# Side-chain changes in a minibinder against General stress protein 26

Target, General stress protein 26 from Actinomycetes (possibly one domain of it): MTTAPHEQTPTHDHAPAADDGPTREEALAKVRELLGDHHLAMLTTLDASGALVSRPMGVQDAGFDGDLWFFTTTGSHKVAEIRAGSPANASFAGSSSWLSLSGTAEVLQDRARIEELWNPVAAAWFPDGPSTPELCLVRLRAESAEYWDSPGGRVATVLSLVKSTVTGQAYDGGENATVDL

Starting minibinder, 72 residues: MTREDIREAILQYLAQFDELNRDRLLRQLRYIERNVPPEERGGIRELIAEVENSDDPDAIYEALQNYYRSLQ

Folding the sequences together gives this model.
Amino acid sequence: MTTAPHEQTPTHDHAPAADDGPTREEALAKVRELLGDHHLAMLTTLDASGALVSRPMGVQDAGFDGDLWFFTTTGSHKVAEIRAGSPANASFAGSSSWLSLSGTAEVLQDRARIEELWNPVAAAWFPDGPSTPELCLVRLRAESAEYWDSPGGRVATVLSLVKSTVTGQAYDGGENATVDL
Amino acid sequence: MTREDIREAILQYLAQFDELNRDRLLRQLRYIERNVPPEERGGIRELIAEVENSDDPDAIYEALQNYYRSLQ
Repeated sequence: MTTAPHEQTPTHDHAPAADDGPTREEALAKVRELLGDHHLAMLTTLDASGALVSRPMGVQDAGFDGDLWFFTTTGSHKVAEIRAGSPANASFAGSSSWLSLSGTAEVLQDRARIEELWNPVAAAWFPDGPSTPELCLVRLRAESAEYWDSPGGRVATVLSLVKSTVTGQAYDGGENATVDL
Repeated sequence: MTREDIREAILQYLAQFDELNRDRLLRQLRYIERNVPPEERGGIRELIAEVENSDDPDAIYEALQNYYRSLQ
């Protein structure tokens, strides 16, 4: 019942169903909107026993381009799990919106990226600064996004398969918004 | 650091408290004290004193929670 407003239907006498799903850039913009001012995600990985485990993690504001960034330490369990090949999910829960980003994760100690992402909250966690020896980044390369956005108190759950359309192919999206990032 | 920065930092200490110890937390809180406007210093100094005067992790966690709530 909760659907997008009719005003999004074709306004011209064109094939109305072509390109119904969001472009990658539109999907990225929607994720940026849902990320908004969220500062914490529940980051989920697989541990050595194959169990799903989650913990809160501070999300670094880098202007979402398909990647999420987290400061952490090289000795943490989550780093060991990611280095062992765990996939990753980051989930966010707001008062009227929810976001789930799934993909692959890697651990980096790229000084340039650490300094680019450095901010007052990171500095409060790591008072010795961006050269702290155990400091590292987790990069979650988001491959799909699922979201629920409920303006005015209603829940809108949209899942669609958005396929990359490189060199002249487009897919007609489904009824839900699952975004390939 | 703004009040919003302080609030977020305290939330992260609470969320990841098991990765901390008292001495590390004090270094983190003293960093905050040095980097906030004067109007915010009283609250952080009171928290520092509470943490300095306790060896009980549960009391320290509760002190962080109370301070976090006061920042709303």

The site includes target helix residues K78, P120, V121, A123, A124 and W125, strand residues L40 and P56, and loop residues H39 and P127. The starting binder's helix 1 runs from target H39 and P120 toward K78, while its helix 2 covers target A123, A124, W125 and P127.

All structures and binding outcomes here are computational predictions, and none comes from an assay. Each step mutates the parent, meaning the best binder so far, and is compared with it.

## Step 1: E4->R and A9->V

Status of E4->R with A9->V: predicted affinity improves over the parent. In helix 1, E4 has no lasting target contact, whereas R4 forms a salt bridge with target D37. The small A9 only grazes target V121 and A124, and the branched V9 rests against both. Charge pairing and fuller nonpolar packing could each contribute. Both mutations carry forward.

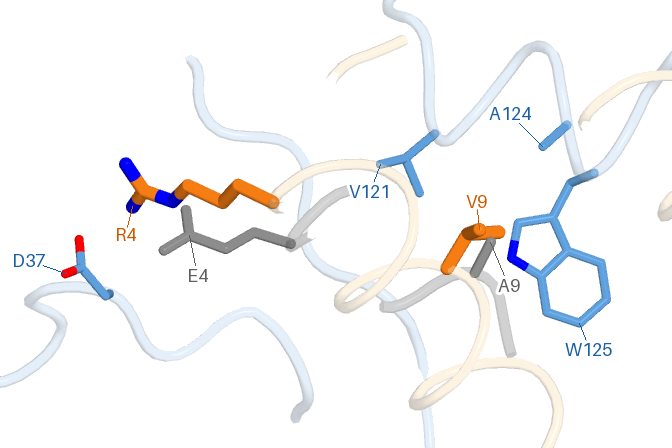
E4->R and A9->V near target D37, V121, A124 and W125, with old side chains in gray, new ones in orange and target residues in blue. These views use one predicted model apiece and draw its polar contacts as dashes; the text follows the consensus of the predictions, so the two can differ.

## Step 2: Q16->F and Q28->M

The binder with Q16->F and Q28->M is a much weaker predicted hit than the parent. F16, in helix 1, keeps the contacts with target P56 and W125 and adds M57. In helix 2, Q28 hydrogen-bonds to the target W125 backbone and touches P127, but M28 only lies against W125. Binder A15 also leaves target L40. The lost bond or the rigid ring may be responsible, and the parent stays.

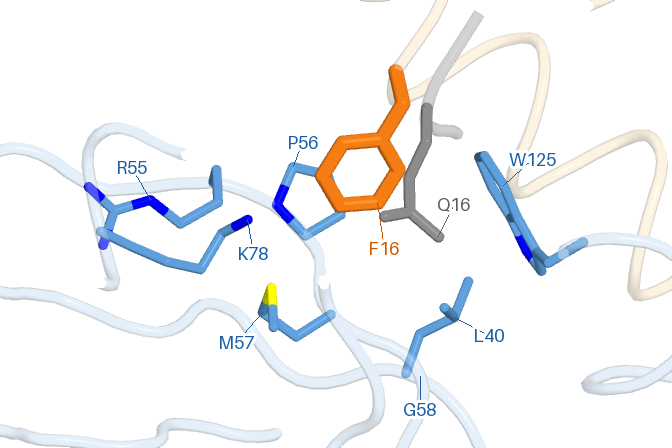
Q16->F near target P56, M57 and W125.

## Step 3: V9->F and A15->E

With V9->F and A15->E introduced, predicted affinity falls. F9 contacts target A124 and W125 instead of V121 and A124. E15, in helix 1, still meets target L40 and P56, placing a charge against nonpolar groups. Binder Q16 and L20 lose target W125, and binder Y13 loses its hydrogen bond to the target A124 backbone, suggesting that added bulk displaces the helix. Neither mutation is kept.

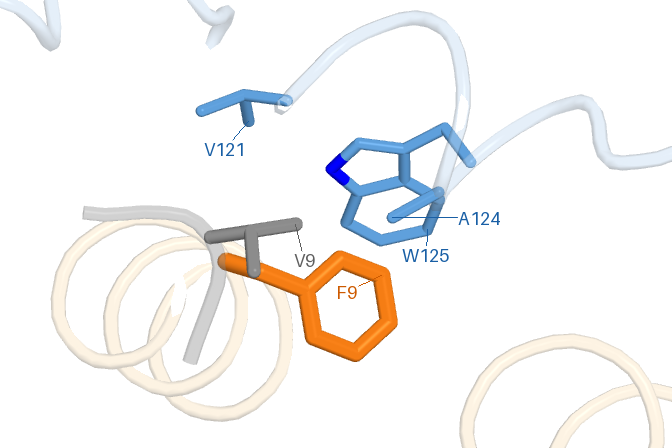
V9->F near target V121, A124 and W125.

## Step 4: E8->I

E8->I versus the parent in predicted binding: advantage to the variant. I8, in helix 1, gives up the glutamate's hydrogen bond to target H39 but still sits against H39 and V121. Binder Q12 and Q16 gain hydrogen bonds to the target backbone at H39 and P56, respectively. A branched nonpolar side chain probably suits this surface and seats the helix better. I8 carries forward.

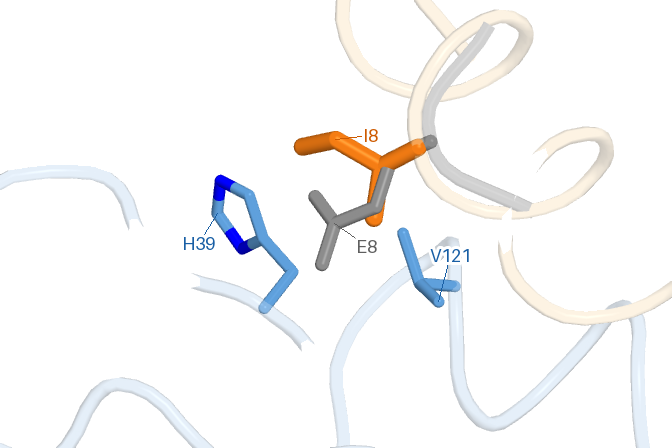
E8->I beside target H39 and V121.

## Step 5: I8->Y and Q28->F

Status of I8->Y with Q28->F: predicted affinity drops far below the parent's. The variant cannot be placed reliably on the target, so its contacts are unknown. Tyrosine may be too large for the spot by target H39 and V121, and phenylalanine cannot reproduce the bond from Q28 to the target W125 backbone. The parent stays.

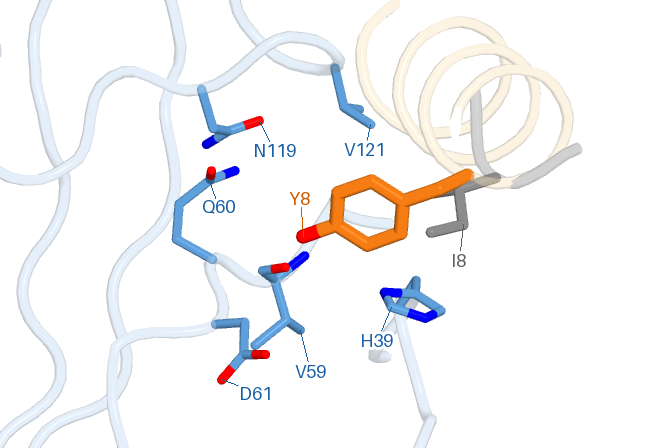
I8->Y near target H39 and V121, with the variant laid onto the parent's pose.

## Step 6: M1->K and I8->L

The binder with M1->K and I8->L is a far weaker predicted hit than the parent. Its pose is also uncertain, so no new contacts explain the result. In the parent, the N-terminal M1 lies on target P120 and A124, a nonpolar patch that may suit lysine poorly. Leucine branches differently from isoleucine, which could matter against target H39 and V121. Both mutations are dropped.

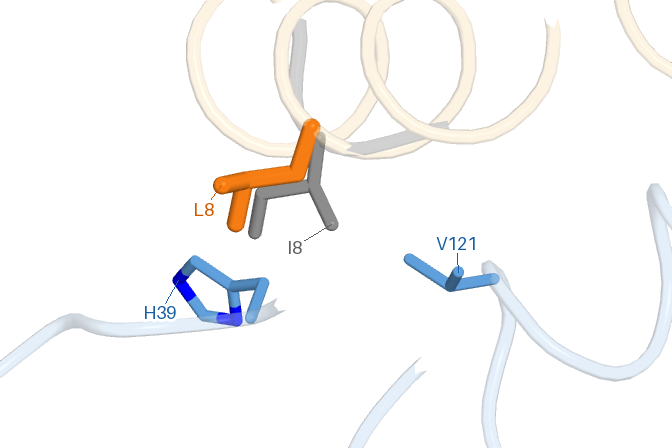
I8->L near target H39 and V121, with the variant laid onto the parent's pose.

## Step 7: Y31->H

With Y31->H introduced, predicted affinity holds about steady. H31, in helix 2, covers target A123, A124 and P127 just as Y31 does. Either flat ring appears adequate for this patch. The parent keeps Y31.

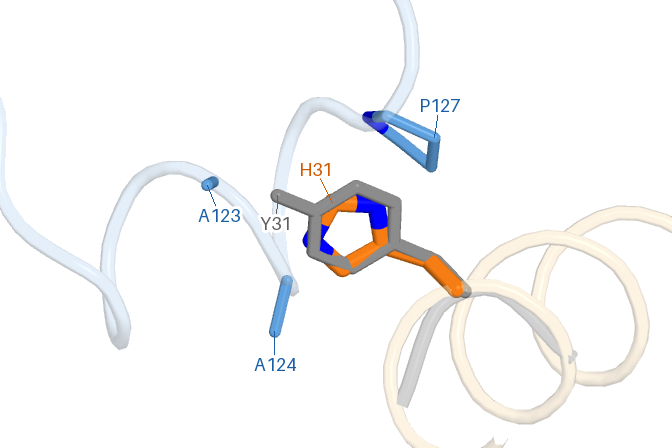
Y31->H against target A123, A124 and P127.

## Step 8: A15->I

A15->I versus the parent in predicted binding: advantage to the parent. A15 touches target L40 and P56, while I15 touches only P56. Binder Q12 loses its bond to the target H39 backbone, and binder Q16 no longer packs against target P56. The larger side chain plausibly props helix 1 away from the target, so A15 stays.

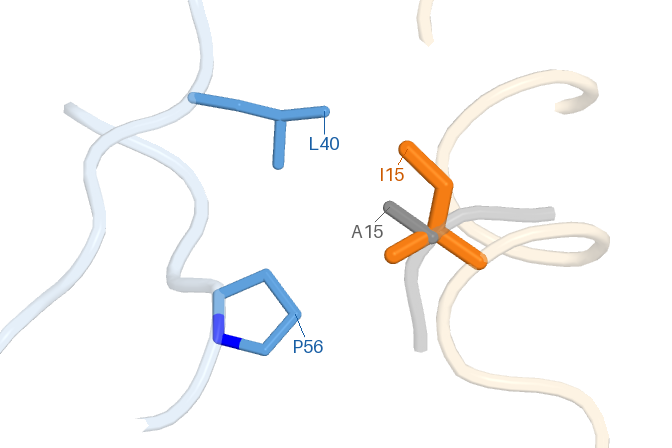
A15->I beside target L40 and P56.

## Step 9: Q16->E and L20->F

Status of Q16->E with L20->F: predicted affinity is greatly diminished versus the parent. E16 forms a salt bridge with target K78 but gives up the backbone bond to target P56 and the packing on P56 and W125. In the loop after helix 1, L20 touches target W125, whereas F20 finds no stable partner. Binder R4 also loses its salt bridge with target D37. The new charge pair apparently cannot offset these losses, and the parent stays.

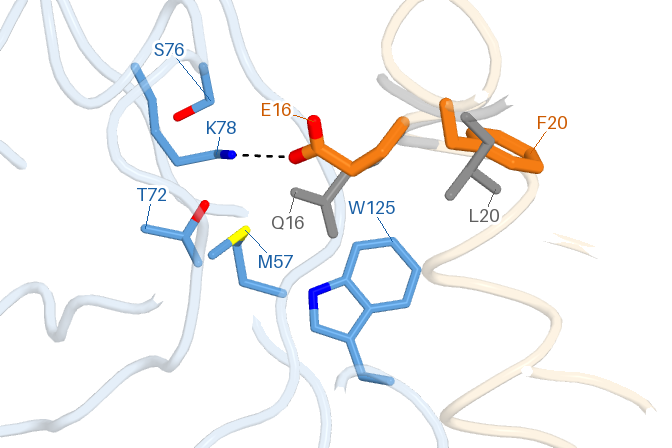
Q16->E and L20->F near target M57, K78 and W125, with the parent laid onto the new pose.

## Step 10: Q28->I

The binder with Q28->I is a weaker predicted hit than the parent. I28 lies against target A124 and W125 but loses P127 and the hydrogen bond to the W125 backbone. Binder R24 now bonds to that backbone, yet binder Q12 and Y13 lose their bonds to the target backbone. This single mutation suggests that the glutamine amide helps position the interface, consistent with steps 2 and 5. Q28 stays.

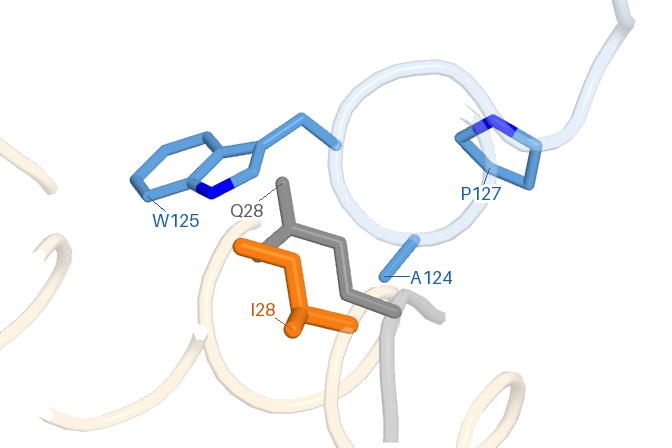
Q28->I near target A124, W125 and P127.

## Step 11: L11->A and Q16->M

With L11->A and Q16->M introduced, predicted affinity rises. In helix 1, A11 retains only a marginal contact with target L40, which L11 packed against. M16 forfeits the bond to the target P56 backbone but keeps P56 and W125 and reaches M57. Binder R4 gains a hydrogen bond to target H39.

F16 reached the same target residues in step 2, so the contacts alone do not explain the gain. Methionine's flexibility or the smaller residue at position 11 may allow a better fit. Both mutations carry forward.

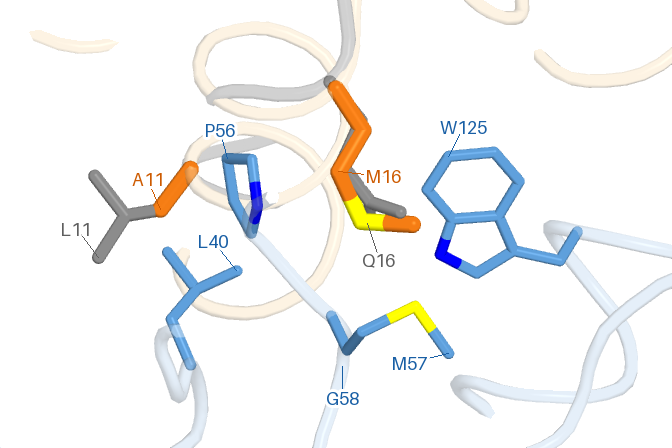
L11->A and Q16->M near target L40, P56, M57 and W125.

## Step 12: R24->K and Y31->R

R24->K with Y31->R versus the parent in predicted binding: a large advantage to the parent. In helix 2, R24 brushes target W125 and F126, while K24 has no persistent contact. R31 keeps target P127 but uncovers A123 and A124, and the salt bridge from binder E19 to target K78 disappears. A flexible charged chain may cover the alanines less well than a ring, although the lysine could also contribute. Neither mutation is kept.

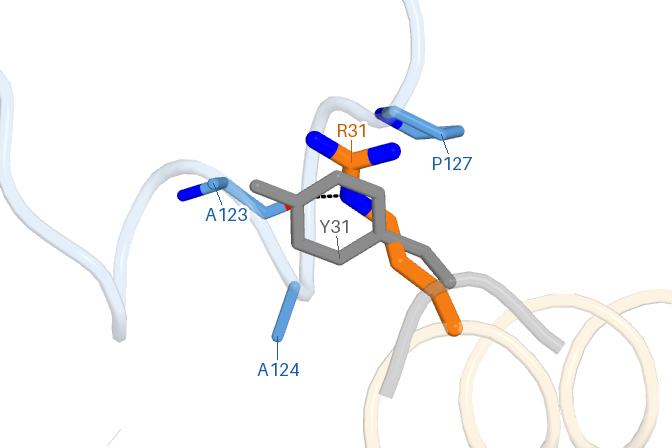
Y31->R near target A123, A124 and P127.

## Step 13: Y13->F

Status of Y13->F: predicted affinity is roughly retained from the parent. F13, in helix 1, still rests on target W125 but lacks the hydroxyl that bonds to the target A124 backbone. That bond seems dispensable when the ring remains. The parent keeps Y13.

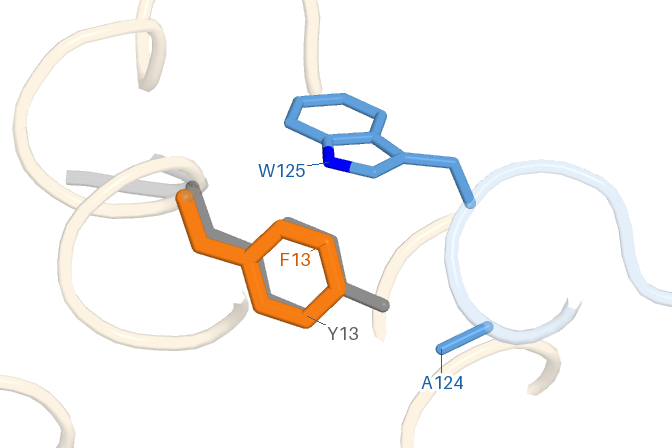
Y13->F beside target A124 and W125.

## Step 14: M1->G and Y13->W

The binder with M1->G and Y13->W is a much weaker predicted hit than the parent. No dependable pose emerges, leaving the cause open. Glycine removes the side chain that touches target A124, and tryptophan may crowd the space that Y13 occupies beside target A124 and W125. The parent stays.

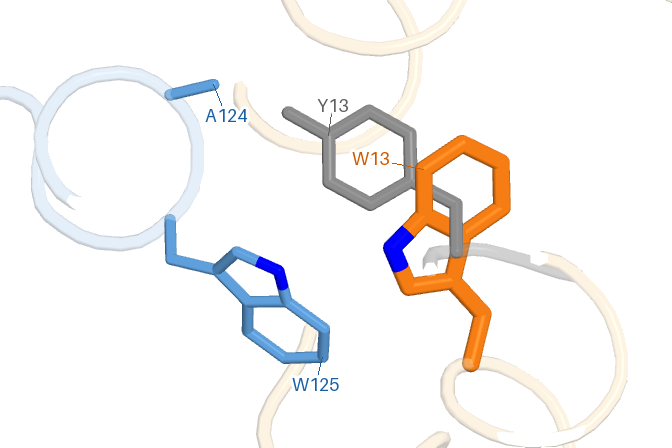
Y13->W near target A124 and W125, with the old and new side chains compared.

## Step 15: V9->A and L20->H

With V9->A and L20->H introduced, predicted affinity falls sharply. A9 scarcely reaches target V121 and A124, and H20 lacks the leucine's contact with target W125. Binder Q12 loses a hydrogen bond to target W125, binder M16 leaves target M57, and binder E19 parts from target K78. Reduced nonpolar packing at either position could loosen helix 1. Both mutations are dropped.

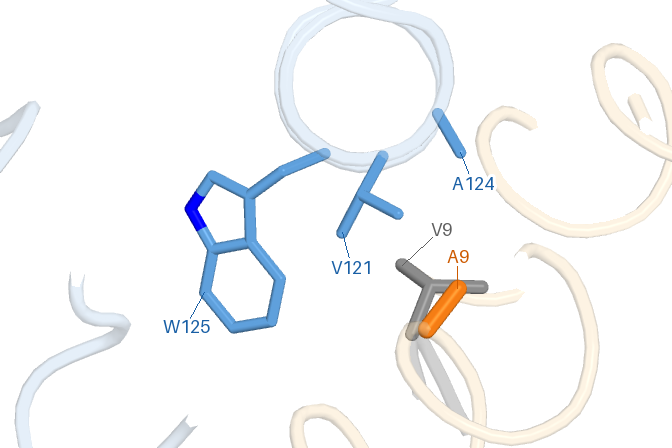
V9->A near target V121, A124 and W125.

## The resulting design

The best design overall comes from step 11 and carries E4->R, E8->I, A9->V, L11->A and Q16->M. It has a confidently modelled interface and is predicted to bind far better than the starting binder.

Final minibinder: MTRRDIRIVIAQYLAMFDELNRDRLLRQLRYIERNVPPEERGGIRELIAEVENSDDPDAIYEALQNYYRSLQ

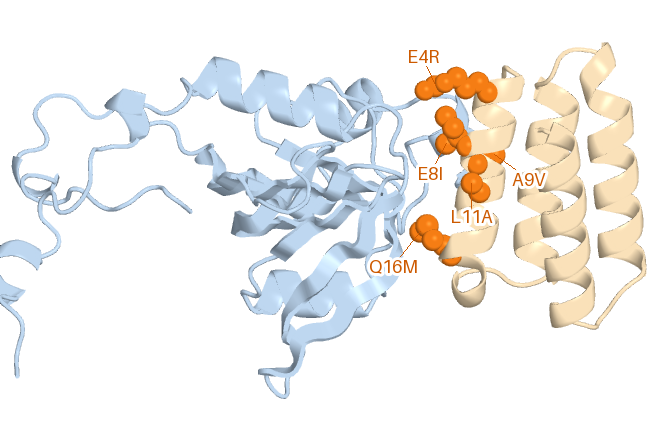
The final complex, with the target in pale blue, the binder in pale orange and side chains that differ from the start as orange spheres.

## What the predictions favor

The predictions favor a binder that surrounds target W125, here with Q12, Y13, M16, L20 and Q28. Binder Q12 and Q28 also supply amides that bond to the target backbone at H39 and W125. Medium, branched nonpolar residues, I8 and V9, suit target V121, while binder M1, V9, Y31 and I32 cover target A124.

Binder position 15 favors a small residue against target L40 and P56, and position 16 a flexible nonpolar one, in combination with A11. Position 13 accepts tyrosine or phenylalanine, and position 31 tyrosine or histidine. Around this core, binder R4, E19 and R27 pair with target D37, K78 and D128, respectively, though no step isolates their value.

The clearest changes to avoid are added bulk at binder position 15 and a nonpolar replacement for Q28. Large rings at positions 8, 9 and 16, tryptophan at 13, leucine at 8, arginine at 31 and replacements for M1 or L20 also accompany weaker predicted binding, but only within paired mutations, so their individual effects remain uncertain.